The target is a nucleotidyltransferase family protein from Alphaproteobacteria, and the sequence used here may be only one domain of it: MTEAVSGRQQAHEPATLTNGRPRRHVRPSVLLERYRNEIRSIVTRHRGANPRVFGSVLRGTDTEDSDLDLLVDPGPGQRMTLFDLSAMFCEIEDLLQIPIDVQTTGGMPTRICEQIEREAQPV

Everything said below about structure or binding was computed from predicted models, and nothing was measured in a laboratory.

The binder is a nanobody, a single antibody domain that grips mainly through three loops called CDR1, CDR2 and CDR3. Its residues are numbered simply in order along the chain, starting from this sequence: QVQLQESGGGLVQAGGSLRLSCAASGSTSGISLMGWYRQAPGKEREFVAAIYRSRPTFYADSVKGRFTISRDNAKNTVYLQMNSLKPEDTAVYYCAVLDRSSGYEYYWGQGTQVTVSS

The predicted pose of the binder on its target:
Amino acid sequence: MTEAVSGRQQAHEPATLTNGRPRRHVRPSVLLERYRNEIRSIVTRHRGANPRVFGSVLRGTDTEDSDLDLLVDPGPGQRMTLFDLSAMFCEIEDLLQIPIDVQTTGGMPTRICEQIEREAQPV
Amino acid sequence: QVQLQESGGGLVQAGGSLRLSCAASGSTSGISLMGWYRQAPGKEREFVAAIYRSRPTFYADSVKGRFTISRDNAKNTVYLQMNSLKPEDTAVYYCAVLDRSSGYEYYWGQGTQVTVSS
Repeated sequence: MTEAVSGRQQAHEPATLTNGRPRRHVRPSVLLERYRNEIRSIVTRHRGANPRVFGSVLRGTDTEDSDLDLLVDPGPGQRMTLFDLSAMFCEIEDLLQIPIDVQTTGGMPTRICEQIEREAQPV
Repeated sequence: QVQLQESGGGLVQAGGSLRLSCAASGSTSGISLMGWYRQAPGKEREFVAAIYRSRPTFYADSVKGRFTISRDNAKNTVYLQMNSLKPEDTAVYYCAVLDRSSGYEYYWGQGTQVTVSS
């Protein structure tokens, strides 16, 4: 439930975003390219830094039904919390109108964290 | 420009329940995210839960399954239903909001005391 994506009726309807609206059907890689600076600005103003992509966008396999997976660090000297991550998530979802997964390394198993850190590519 | 008023705190025995409320007033049209933090004596303020519109975003691991955040957008009020309370939940609970219209400023309430006796 922490990655609150509803599975009900996915075969007939787009995924429902946290803001209650149907998603757009645009590849996340396309939106990333167009809105890169806005995403960076959102992350910075909410005590984050160094946004990076992973998952299907990183691998170049994203489709119009893919999520955008983002990893962020706390900003230098900042006490970034889950409230800050919530703000980033909400604002990026509103900006892009596709499903967004915003994570930080502190919430991941160590092995998965090391793999994502090694592979993730800057926004 | 946003004013927050918490209520619903008090003294309760372990295993009991409380419901906190936080009403936002003033220039509320820009409020996007609401949530709760808490601070126990001698500790730093810690995140509890947050909600966007009517959907919770995150809960702290220490409260998952016991606390439920909800929101009445017409009243600009966020609630925290706290069940199965433990002495470790004793803290001052603070409401927090994010206001888009003020350059994404965070606003805090004055806090309400929750005390859970063993």

The site on the target is largely helical. Leu82, Phe83, Ala87, Phe89 and Cys90 give it a greasy center, while Arg45, His46, Asp84, Glu91 and Asp94 add charge and polarity. Loop residues Thr18, Asn19, Arg79 and Thr81 complete it. In the starting model, the binder's Leu33, Phe47, Ala50 and Ala96 packed against the target's Phe83, Tyr106 hydrogen-bonded to His46 and Asp84, and Glu44 formed a salt bridge with Arg79. This was the first reference. Each design below was compared with the reference of the moment, which changed only when a design was predicted to bind better.

The first design carried Ser32Lys in CDR1 and Arg53Tyr in CDR2. Set against the reference, its predicted binding was found to be superior, so both mutations were kept. Ser32 had made no steady contact, whereas Lys32 formed a salt bridge with the target's Asp94. Arg53 had hydrogen-bonded to the backbone of Asn19 and packed against that residue; Tyr53 kept only the packing. The new pairing of opposite charges probably helped, though the two mutations were not separated.

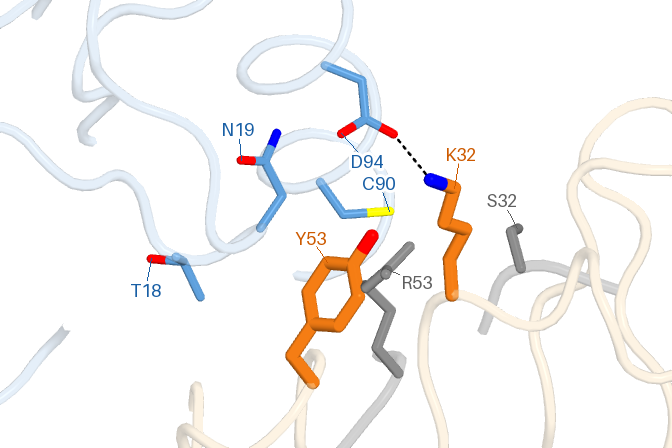
Binder mutations Ser32Lys and Arg53Tyr near the target's Thr18, Asn19, Cys90 and Asp94, with old side chains in gray, new ones in orange and target residues in blue. Each close-up shows one of several predicted models, with close polar atoms joined by dashes; only those that persist from model to model count as bonds in the text.

Next came Phe58Ile in CDR2 with Tyr106Asp in CDR3. This design was expected to fall far short of the reference, which stayed in place. Phe58 had packed against the target's Leu82, Leu85 and Ser86, and Tyr106 had hydrogen-bonded to His46 and Asp84 while resting on His46 and Phe83. The model gave no reliable placement for either replacement. One likely problem is that Asp106 would bring a negative charge toward the target's own Asp84.

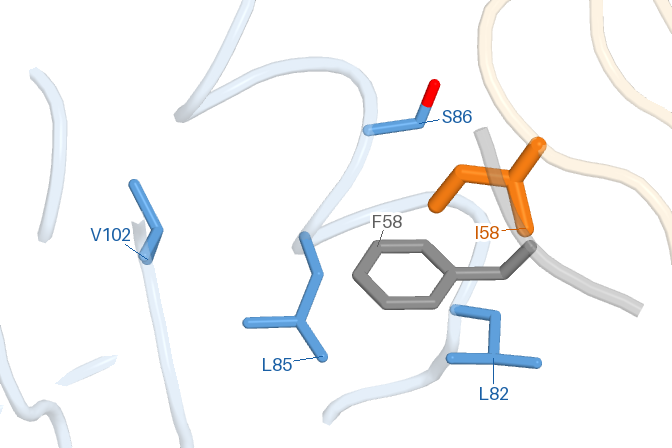
Binder mutation Phe58Ile near the target's Leu82, Leu85, Ser86 and Val102.

Leu33Ile in CDR1 was then paired with Phe58Ser in CDR2. The design was classed as strongly affinity-reducing by prediction, and the reference was unchanged. Ile33 still touched the target's Phe83 and Ser86 but lost Ala87. Ser58 kept only a faint contact with Leu82. The whole pose moved, and the salt bridge from Lys32 to Asp94 disappeared. Serine is small and polar, so it probably could not replace the greasy surface that phenylalanine had offered.

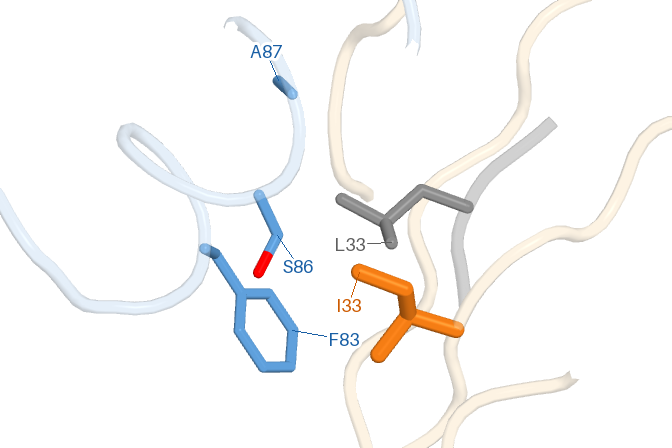
Binder mutation Leu33Ile near the target's Phe83, Ser86 and Ala87.

The following design combined Tyr53Phe and Arg55Tyr in CDR2 with Leu98Arg in CDR3. It was predicted to bind the target far less tightly than the reference, so none of the three was kept. In the reference, Tyr53 had packed against the target's Asn19, Arg55 against Thr18 and Leu98 against Ala87. None of the new side chains could be placed with confidence. Arg98 would put a positive charge where a greasy side chain had met Ala87, with the target's Arg45 nearby, which may have been unfavorable.

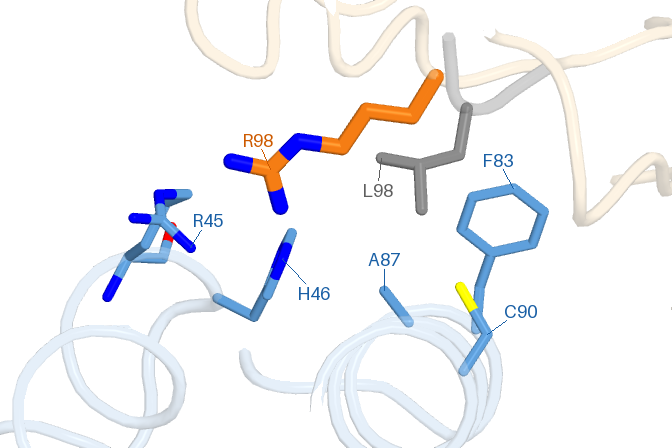
Binder mutation Leu98Arg, laid onto the earlier design's pose, near the target's Arg45, His46, Phe83, Ala87 and Cys90.

Tyr52His and Ser54Asn, both in CDR2, were tried together. Compared with the reference, this design was again found superior in predicted binding, and it became the new reference. The contacts do not readily explain why. Tyr52 had packed against the target's Thr18, Asn19, Phe89 and Cys90 and hydrogen-bonded to Asp94, while His52 touched only Cys90. Asn54 just grazed Thr18. Elsewhere, Arg55 gained contact with Phe89 and Leu98 with Cys90, but other contacts were lost.

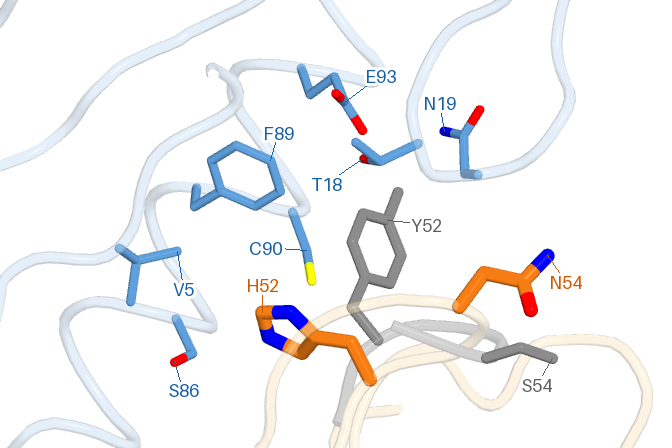
Binder mutations Tyr52His and Ser54Asn near target residues including Thr18, Asn19, Phe89 and Cys90.

Three CDR2 mutations followed: Ala50Ile, Arg55Lys and Tyr59Asp. Given these, the design was expected to fall far short of the reference, and it was set aside. Ile50 packed more firmly than Ala50 against the target's Phe83. Arg55, however, had hydrogen-bonded to the backbone of Ser6 and packed against Thr18 and Phe89, and Lys55 held none of this. Asp59 lost a faint touch on Leu82. The pose shifted too, and the hydrogen bond from Tyr37 to Thr81 was lost. Lysine keeps arginine's charge but not its broad, flat end group, which may be what mattered at position 55.

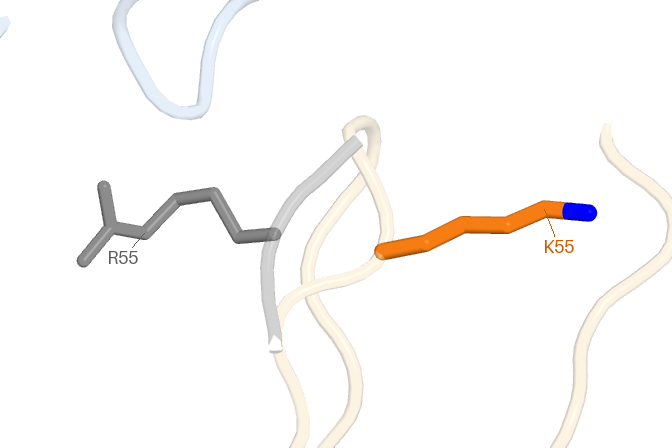
Binder mutation Arg55Lys, with the old binder laid onto the new pose; no target residue lies close enough to be drawn.

Two neighbors in CDR2 changed next, Phe58Trp and Tyr59Phe. The prediction classed this design as strongly affinity-reducing, and the reference stood. Phe58 had by now settled against the target's Val5, whereas Trp58 packed against Leu82. Phe59 lost the slight contact Tyr59 had made with Leu82. With a shift in pose, Lys32 and His52 both came away from Cys90, and Arg55 from Thr18. Tryptophan's bulk may have forced that shift, although Tyr59Phe could have contributed.

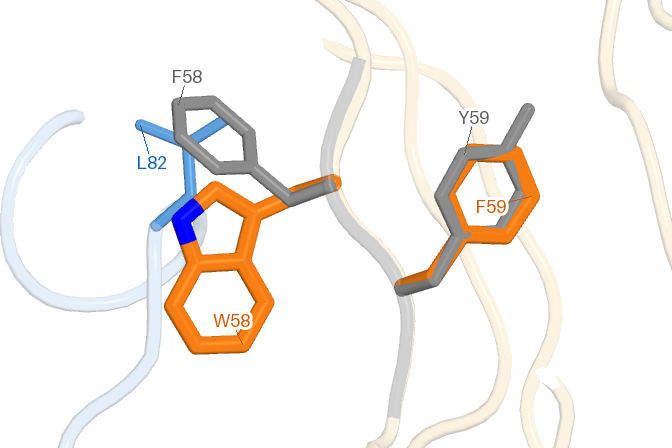
Binder mutations Phe58Trp and Tyr59Phe, with the old binder laid onto the new pose, near the target's Leu82.

Lys32Asp in CDR1 was joined by His52Tyr and Tyr53Arg in CDR2. This design, too, was predicted to bind far less tightly than the reference, and it was not carried forward. Lys32 had paired with the target's Asp94; Asp32 made no steady contact. Tyr52 packed against Cys90 and Glu91, and Arg53 formed a salt bridge of its own with Asp94, but the pose moved. Asp32 carries the same charge as Asp94, so repulsion there is a plausible cause, and the new salt bridge evidently did not make up for the changes.

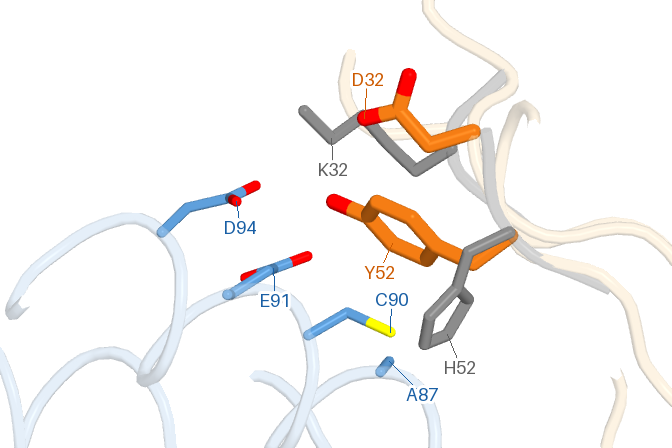
Binder mutations Lys32Asp and His52Tyr, with the old binder laid onto the new pose, near the target's Ala87, Cys90, Glu91 and Asp94.

Phe58Arg in CDR2 was then combined with Tyr106Glu in CDR3. Against the reference, the design's predicted binding was found to be far inferior. Phe58 had packed against the target's Val5. Tyr106 had hydrogen-bonded to His46 and Asp84 and packed against His46, Arg47, Phe83 and Ala87. Neither new side chain had a trustworthy position in the model. Glu106, like aspartate before it, would set a negative charge near Asp84 and give up the aromatic ring.

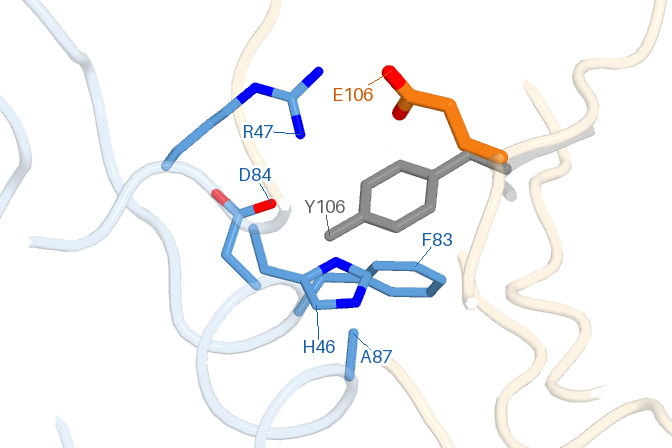
Binder mutation Tyr106Glu, laid onto the earlier design's pose, near the target's His46, Arg47, Phe83, Asp84 and Ala87.

The same two positions received Phe58Thr and Tyr106His. With these mutations the design was expected to fall far short of the reference, which remained. Thr58 packed against the target's Leu82 instead of Val5. His106 still touched Phe83 and Asp84 and hydrogen-bonded to the backbone of Phe83, but it lost His46, Arg47 and Ala87. Arg100 gained a salt bridge with Asp94, without rescuing the design. Histidine is aromatic but smaller than tyrosine, so it may have covered too little of this surface.

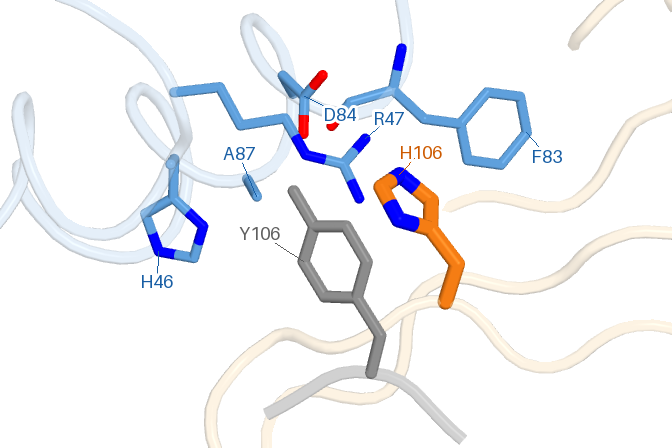
Binder mutation Tyr106His near the target's His46, Arg47, Phe83, Asp84 and Ala87.

Arg55Lys returned, this time with Arg100Leu in CDR3. The predicted class was once more strongly affinity-reducing, and the reference held. Arg55 had hydrogen-bonded to the backbone of the target's Ser6 and packed against Thr18 and Phe89, while Arg100 had only brushed Asp94. The model could not settle either replacement. Leu100 has no charge to offer the acidic Asp94, but the loss at position 55 may have weighed more, since more contacts were at stake there.

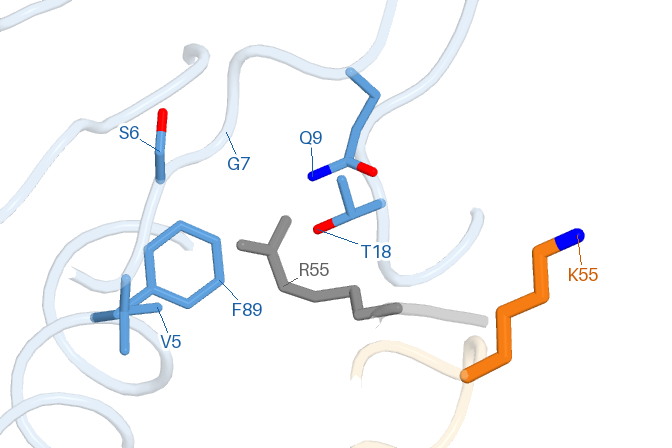
Binder mutation Arg55Lys, laid onto the earlier design's pose, near target residues including Ser6, Thr18 and Phe89.

Tyr53Arg and Phe58Leu in CDR2 were tried with Ala96Leu in CDR3. This design was predicted to bind the target more tightly than the reference, and all three mutations were carried forward. Tyr53 had barely met the target's Thr18, and Arg53, the residue originally found there, made no steady contact. Leu58 packed against Leu82, where Phe58 had rested on Val5. Leu96 kept Ala96's contact with Phe83. Both leucines put greasy side chains against greasy target residues, a likely benefit, though the model cannot say which mutation mattered most.

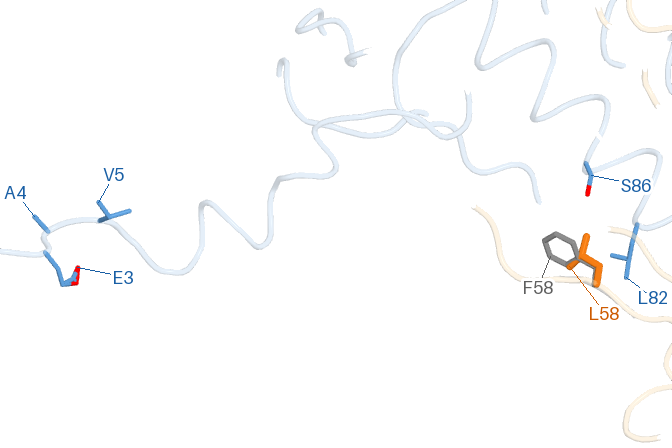
Binder mutation Phe58Leu near target residues including Val5, Leu82 and Ser86.

Arg55Tyr in CDR2 was paired with Tyr106Phe in CDR3. Measured against the new reference, its predicted binding was found to be far inferior. Arg55 had packed against the target's Thr18 and Phe89, and Tyr106 had hydrogen-bonded to His46 and Asp84 while packing against Phe83 and Ala87. Neither replacement was placed with confidence. Phenylalanine keeps the ring but lacks the hydroxyl, so its side chain could not form those hydrogen bonds; how much of the drop came from Arg55Tyr is unknown.

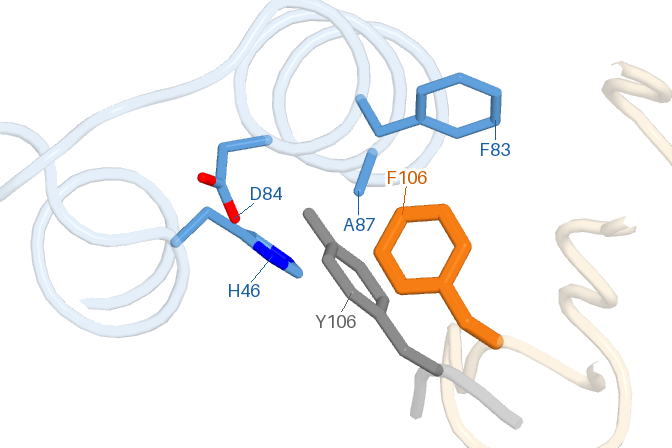
Binder mutation Tyr106Phe near the target's His46, Phe83, Asp84 and Ala87.

Two CDR3 mutations came next, Tyr104Arg and Tyr106Asn. The design was expected to fall far short of the reference, and neither was kept. Tyr104 had packed against the target's Glu91 and Asp94 and hydrogen-bonded to Asp94; Tyr106 had its usual place by His46, Phe83, Asp84 and Ala87. The model left both new side chains unsettled. Asparagine is polar but has no aromatic ring, so it probably could not cover Phe83 as tyrosine had.

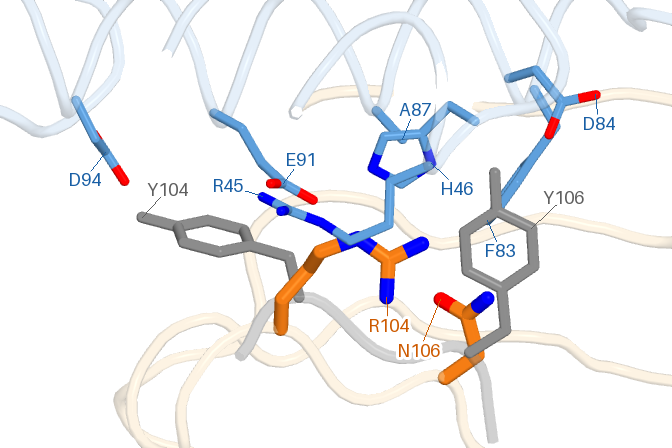
Binder mutations Tyr104Arg and Tyr106Asn near target residues including His46, Phe83, Asp84, Glu91 and Asp94.

The last design joined Leu98Phe to Tyr104Arg, both in CDR3. It was classed as strongly affinity-reducing by prediction, and the reference stayed as it was. Phe98 kept the target's Phe83 and Ala87 and added His46 and Glu91, but lost Cys90. Arg104 formed a salt bridge with Glu91, yet it sat close to the like-charged Arg45 and no longer met Asp94. Lys32 also lost its salt bridge with Asp94. That loss, together with the repulsion near Arg45, may have outweighed the added contacts.

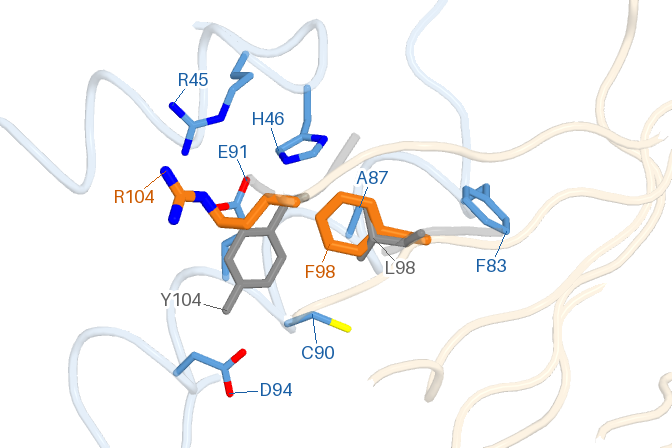
Binder mutations Leu98Phe and Tyr104Arg near target residues including Arg45, His46, Ala87, Glu91 and Asp94.

The best design overall was therefore the one carrying Tyr53Arg/Phe58Leu/Ala96Leu on top of the earlier gains, and it was predicted to bind far better than the starting nanobody. It differs from the start by Ser32Lys, Tyr52His, Ser54Asn, Phe58Leu and Ala96Leu, with position 53 back to arginine: QVQLQESGGGLVQAGGSLRLSCAASGSTSGIKLMGWYRQAPGKEREFVAAIHRNRPTLYADSVKGRFTISRDNAKNTVYLQMNSLKPEDTAVYYCLVLDRSSGYEYYWGQGTQVTVSS

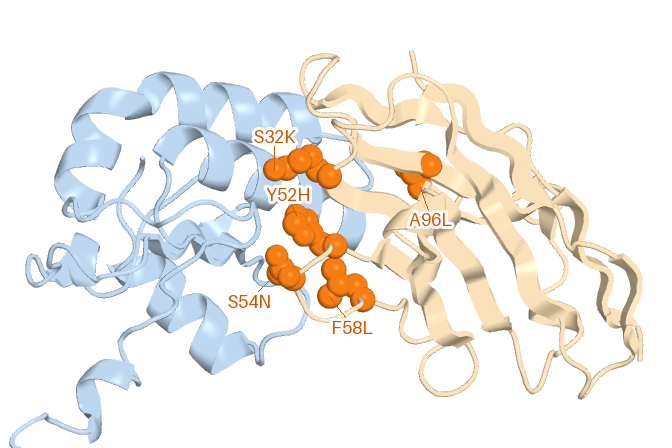
The whole final complex, with the target in pale blue, the binder in pale orange, and the side chains that differ from the start as orange spheres.

The predictions favor a binder that covers the target's Phe83 with greasy side chains and meets the acidic edge at Asp94 with a positive charge. Leu33, Phe47, Ala50, Leu96 and Leu98 do the first job, and Lys32 does the second; aspartate at position 32 is best avoided. Position 106 appears to want tyrosine, which offers both a ring and a hydroxyl: aspartate, glutamate, histidine, phenylalanine and asparagine all came with large predicted losses, though always beside another mutation. Tyrosine also looks preferable to arginine at position 104, and arginine to lysine or tyrosine at 55, with the same reservation. At position 58, leucine was the only replacement found in an improved design, while isoleucine, serine, tryptophan, arginine and threonine all appeared in much weaker ones. Leucine at 98 fared better than arginine or phenylalanine. Position 53 seems more forgiving, since both tyrosine and arginine occurred in improved designs. Histidine at 52 and asparagine at 54 arrived together, so their separate worth remains open. The broader lesson is that an added contact, even a salt bridge, did not guarantee better predicted binding when the pose shifted or established contacts were lost.